# Minibinder design against ribonuclease VapC

The target was the bacterial ribonuclease VapC.

Target sequence: MALRLSLDTSFLIDLQRERLKSERDGPAHRFLRRHADAELFLSTVALGEFAEGFADTEDAIVRAVREQHTLVAIDEATALTYAGILRRLRRSGRLIGTNDLWIGVSSLTHGLAVVTANPEHFRRIDGLHVIAHREQGP

Starting binder: RFFDFVRSLFRGESSDFEPNALDFLIFLARELRRSGDPEAATLERLADEYFDSSGDPARSASVIRRFRRFLERRR

Structure prediction before any mutation:
Amino acid sequence: MALRLSLDTSFLIDLQRERLKSERDGPAHRFLRRHADAELFLSTVALGEFAEGFADTEDAIVRAVREQHTLVAIDEATALTYAGILRRLRRSGRLIGTNDLWIGVSSLTHGLAVVTANPEHFRRIDGLHVIAHREQGP
Amino acid sequence: RFFDFVRSLFRGESSDFEPNALDFLIFLARELRRSGDPEAATLERLADEYFDSSGDPARSASVIRRFRRFLERRR
């Protein structure tokens, strides 16, 4: 069964760094090569985080990222699920960053696995499938 | 569509084309695969060749030339 993957900002940053350094076999590129049949999604929150690192959001790389993925916006179901999960995390003292929570919850409500360099925070979201691309072997 | 974006960079002779060639090959191949286009295999082979040509400038340049010819032929 082909995976449906939501790419976190840290994955996009790794991909960019590998590209700039000409590291053709870096962890992010290797992950893409291994999952050639996976369907790729990108939260608009992750897009915004990634694009912030550029002087111009019309940069060719930002445009490439927008075209390479199916964008996932925050819908009503995601917003309501976010509120419930945030409340639980706050009460248990296990808060995660706001953008990571939006990315994770939108992935959860759309049945997507999140791919990230920073799996620990995402794993606080019950029911979310988390894939750590840097932990995949050669 | 990502194909249209890559073609616009190629037609405009953008300096962003060559540094991003591996990514363009990977993602164009994925787009063609999902649409059932048999030429996806051609791009997959070019991506593998480009991946394997690291440290070999002449081989890398050959892959880029073949990728450019692919883009010329299709549109």

All structures here, and all gains and losses in binding, were computed rather than measured.

## Contacts with the target's His35 loop and helices

In step 1, the binder was altered by Arg30 to Tyr and Phe51 to Gln. Its predicted grip was greatly loosened, and no reliable bound structure emerged. Arg30 had hydrogen-bonded to the backbone of the target's His35, Ala36 and Ala38, while Phe51 had rested against the target's Arg24, Asp25 and Arg33. Tyrosine lacks arginine's array of hydrogen-bond donors and glutamine is more polar than phenylalanine, so either edit could have been responsible.

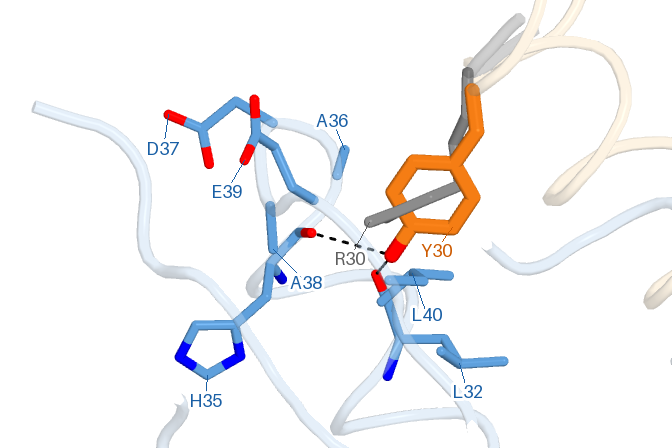
Arg30 to Tyr beside target residues His35 to Leu40, with the old side chain gray, the new one orange and the target's residues blue. Dashes in these pictures mark polar contacts in a single prediction; a bond that most other predictions lack is treated as absent in the text.

The step 2 variant carried Phe5 to Leu, Phe27 to Thr, Tyr50 to Asp and Phe51 to Asp, and was predicted to bind far more loosely than the best design so far. Its position on the target was uncertain. Phe5 had covered the target's Ala60, Arg63 and Ala64, Phe27 its Leu32, Leu40 and Gln68, and Tyr50 its Arg24. Removing four rings probably stripped away too much packing surface.

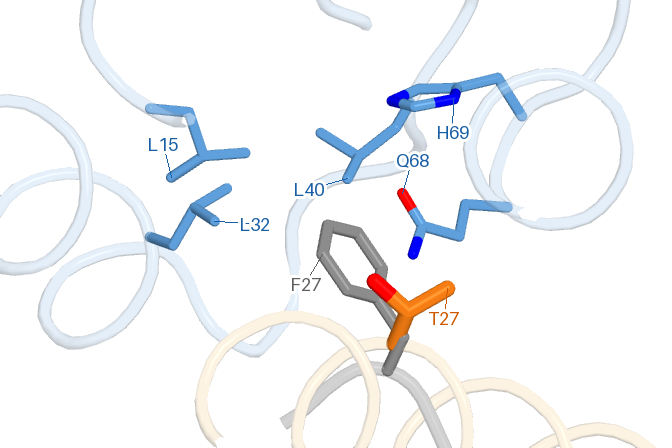
Phe27 to Thr, overlaid on the earlier pose, near the target's Leu32, Leu40 and Gln68.

For Phe2 to Asn with Ser60 to Tyr in step 3, predicted binding was far lower, with no dependable placement. Phe2, in the binder's first helix, had lain across the target's Ala64, Glu67 and Gln68, a stretch that asparagine would cover poorly. Ser60, in the fourth helix, had hydrogen-bonded to the target's Arg24, and tyrosine may have been too long to do the same.

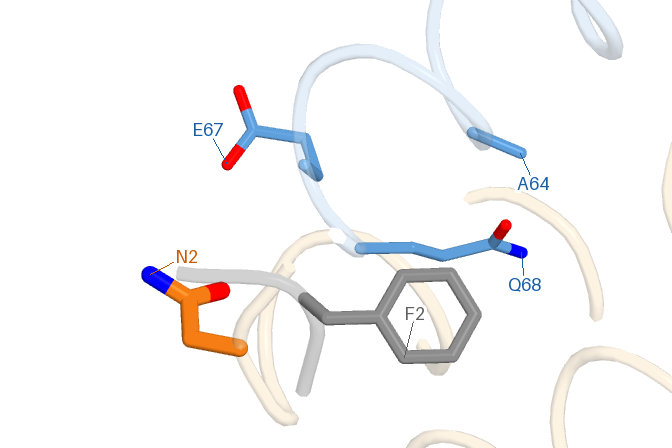
Phe2 to Asn, overlaid on the earlier pose, near the target's Ala64, Glu67 and Gln68.

Step 4 introduced Phe2 to Lys and Leu22 to Tyr. The modelled hold was much weaker, and the complex was poorly defined. Lysine offered the target's Glu67 an opposite charge but no flat face for packing. Leu22 had sat against the target's Arg24 and His29, where a larger ring might have been crowded.

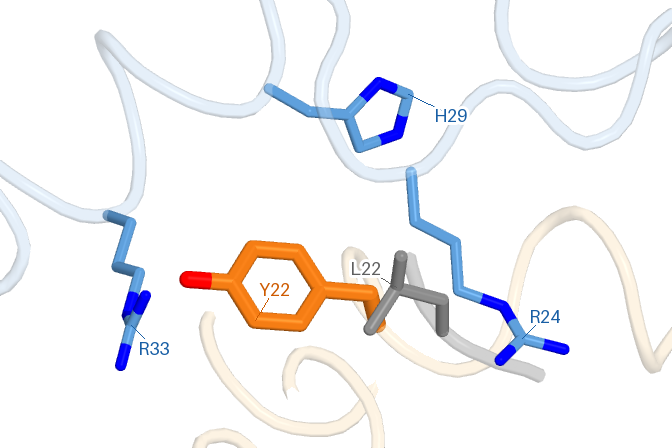
Leu22 to Tyr near the target's Arg24, His29 and Arg33.

With Arg1 to Tyr, Phe2 to His, Arg30 to Val and Asp48 to Glu, step 5 was expected to bind far less tightly than the best design so far. No bound arrangement could be trusted. Arg1 had only grazed the target, and glutamate kept the charge with which Asp48 had paired with the target's Arg33. Likelier causes were the more polar ring at position 2 and valine's inability to replace Arg30's hydrogen bonds.

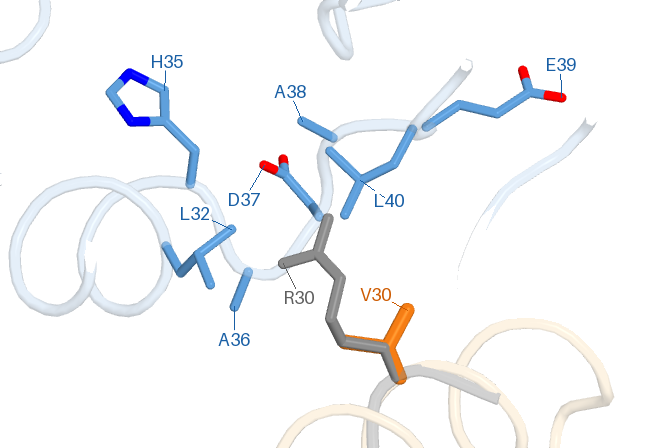
Arg30 to Val, overlaid on the earlier pose, beside target residues His35 to Leu40.

For Leu9 to Ala with Phe27 to His in step 6, computed binding was lower, and the binder's placement was unclear. Histidine was probably a poorer partner than phenylalanine for the target's nonpolar Leu32 and Leu40. Leu9 had made no steady target contact, though shortening it could have affected the binder's fold.

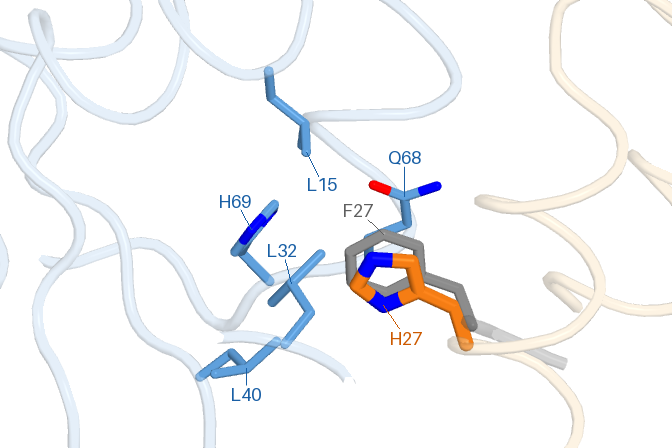
Phe27 to His near the target's Leu32, Leu40 and Gln68.

Step 7 altered the binder by Leu22 to Ala, Ile26 to Thr, Arg30 to Lys and Asp48 to Glu. Its predicted grip slackened sharply, leaving no credible complex. The first two edits trimmed nonpolar surface from the second helix near the target's His29. Lysine kept Arg30's charge, but its single amine may have been unable to bridge several backbone carbonyls.

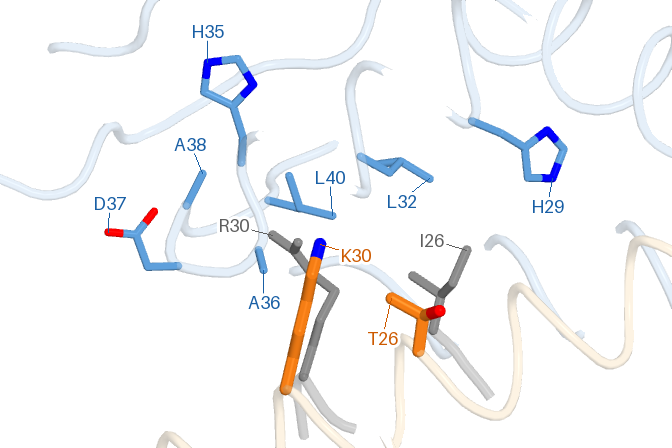
Arg30 to Lys and Ile26 to Thr, overlaid on the earlier pose, near the target's His29, Leu32, His35 and Ala38.

## Around the target's Arg24 and Arg33

The step 8 variant, Asp16 to Glu with Phe51 to Val, was predicted to bind far more tightly than the best design so far, and replaced it. Valine retained the contacts with the target's Arg24, Asp25 and Arg33, and Glu16 only brushed the target's Ala60, as Asp16 had. Elsewhere, the binder's Ile26 came to rest against the target's Arg33, and the binder's own Arg33 against the target's Ala36 and Asp37. A compact nonpolar residue at position 51 may have let the second helix settle closer, although neither edit was tested alone.

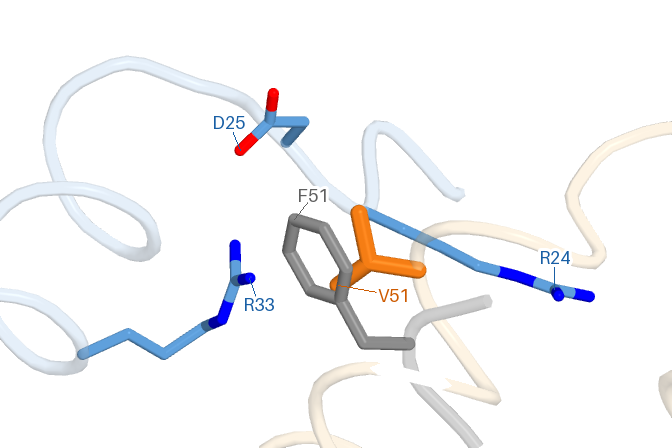
Phe51 to Val near the target's Arg24, Asp25 and Arg33.

For the binder's Arg33 to Tyr with Tyr50 to Phe in step 9, predicted binding was far lower. Tyr33 still touched the target's Asp37, but lost arginine's salt bridge to it and the contact with Ala36. Phe50 kept both the packing and the backbone hydrogen bond to the target's Arg24, so the missing charge pair seemed the likelier cause.

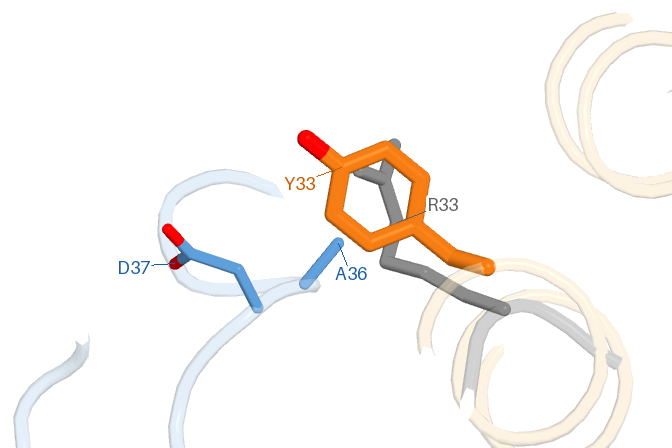
The binder's Arg33 to Tyr near the target's Ala36 and Asp37.

## The second helix and the loop before it

Step 10 brought Asn20 to Gln and Arg30 to Glu. The modelled grip loosened greatly, with no reliable structure. Asn20 had hydrogen-bonded to the target's Arg19, a geometry that a longer amide might have missed. Glutamate at position 30 could not donate hydrogen bonds to the target's backbone carbonyls and would probably have been repelled by them.

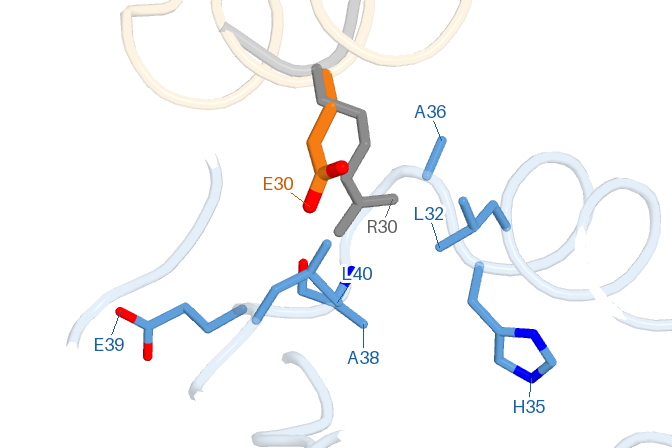
Arg30 to Glu, overlaid on the earlier pose, near the target's His35, Ala36, Ala38 and Leu40.

Carrying Phe27 to Val, Arg30 to Pro, Arg34 to Gln and Ser60 to Ala, step 11 was expected to be far looser than the best design so far. Where it sat was uncertain. The edits removed the ring beside the target's Leu32 and the side chains that had bonded to its His35 loop, Glu39 and Arg24. Proline may also have distorted the helix.

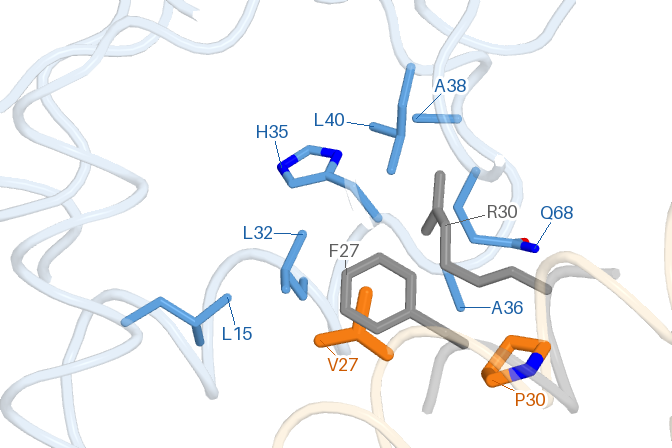
Arg30 to Pro and Phe27 to Val near the target's Leu32, His35, Ala38 and Gln68.

For Leu22 to Arg with Asp48 to Arg in step 12, computed binding was much lower, and no convincing complex formed. Leu22 had packed against the target's Arg24, and Asp48 had formed a salt bridge with its Arg33. Both edits thus put positive charge where it would probably be repelled.

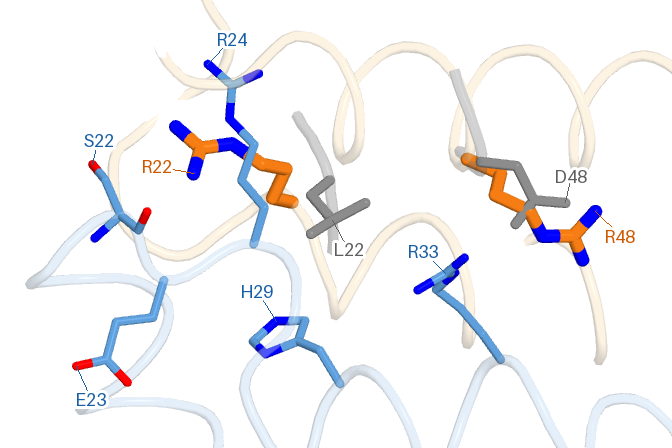
Leu22 to Arg and Asp48 to Arg, overlaid on the earlier pose, near the target's Arg24, His29 and Arg33.

## The Arg24 site and the binder's outer helices

In step 13, the binder was altered by Arg1 to Ser, Tyr50 to Phe, Ser53 to Ala and Ala61 to Glu. Its predicted grip tightened, and it became the best design so far. Phe50 preserved its contacts with the target's Arg24, further suggesting that Arg33 to Tyr had caused the drop in step 9. Ala53 gave up a hydrogen bond to that same Arg24, Ser1 only skimmed the target's Glu67, and Glu61 made no steady contact.

Elsewhere, the binder's Glu31 gained a hydrogen bond to the target's Gln68, while Phe5 lost contact with the target's Ala64 and Arg34 lost its salt bridge to the target's Glu39. This mixed exchange did not clearly explain the gain.

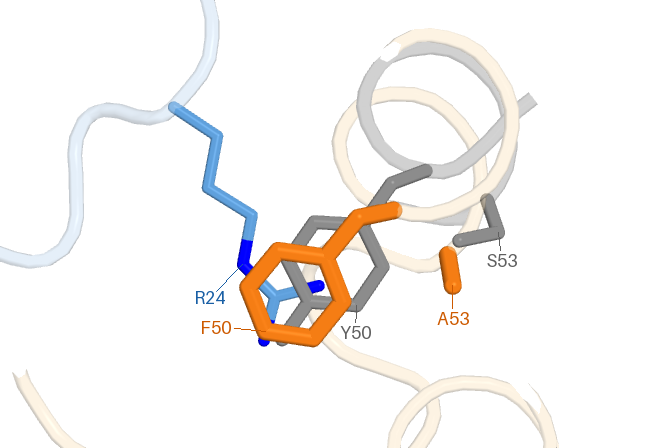
Tyr50 to Phe and Ser53 to Ala near the target's Arg24.

The step 14 variant, Leu22 to Asn with Phe50 to Asn, was predicted to hold far more weakly than the best design so far, and had no dependable position. Both original side chains had lain against the target's Arg24. Short polar amides probably offered less surface to its hydrocarbon stem and flat guanidinium group.

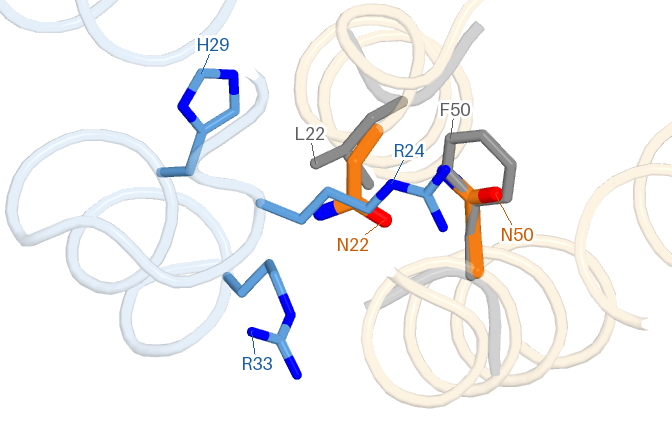
Leu22 to Asn and Phe50 to Asn, overlaid on the earlier pose, near the target's Arg24, His29 and Arg33.

For Phe10 to Ala with Arg59 to Ala in step 15, predicted binding was higher, and both edits were kept. Neither position touched the target steadily before or after, and the binder's Asn20 lost its hydrogen bond to the target's Arg19. The contacts did not account for the improvement.

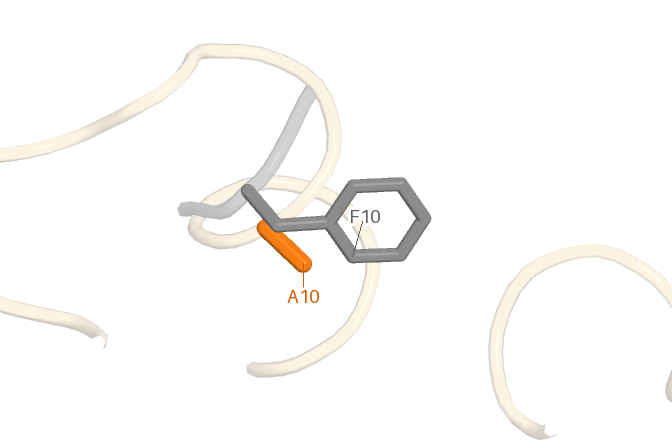
Phe10 to Ala, with no target residue close enough to be drawn.

Step 16 made the edits Phe2 to His and Phe50 to Asp. The modelled grip was greatly weakened, and the bound structure was in doubt. Histidine put a more polar ring against the target's Ala64, Glu67 and Gln68. Aspartate could in principle have paired with the target's Arg24, but it probably sacrificed the packing that either aromatic residue had supplied.

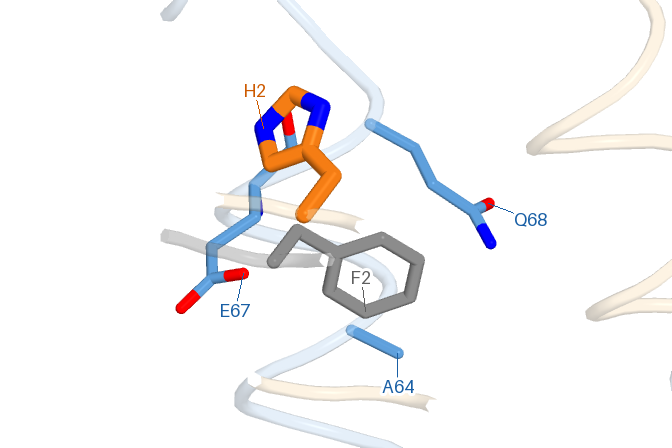
Phe2 to His near the target's Ala64, Glu67 and Gln68.

## What the target wanted from a binder

The best design overall combined the edits of steps 8, 13 and 15. It was predicted to bind far better than the start, with a confidently modelled interface.

Final binder: SFFDFVRSLARGESSEFEPNALDFLIFLARELRRSGDPEAATLERLADEFVDASGDPAASESVIRRFRRFLERRR

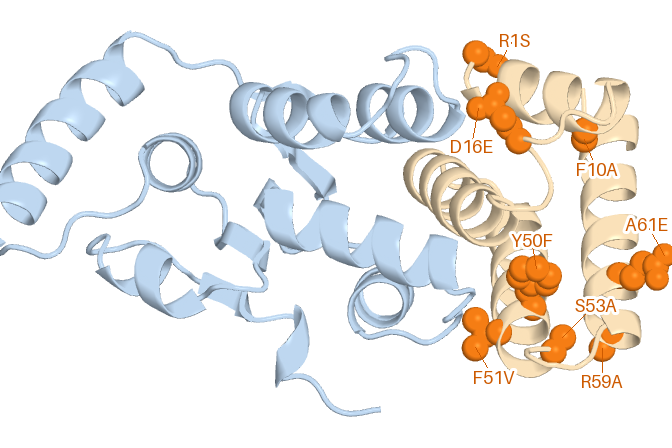
The final complex, with the target pale blue, the binder pale orange and the side chains that differ from the start shown as orange spheres.

The predictions favored keeping the binder's Phe2, Phe5 and Phe27 against the target helix spanning Ala60 to Gln68, with Phe27 also reaching the target's Leu32. Around the target's Arg24, they favored nonpolar packing from Leu22, an aromatic ring at position 50 and a compact valine at 51, alongside Ser60's hydrogen bond.

The favored polar contacts joined the binder's Arg30 to the target's His35 and Ala38 backbone, its Arg33 to the target's Asp37, and its Asp48 to the target's Arg33. The binder's Asp23, never edited, bonded to the target's Arg19 and His29.

The predictions argued against replacing Arg30, even with lysine, against polar residues at the packing positions, and against positive charge facing the target's arginines. Because edits always came in groups, these preferences remained inferences about individual positions.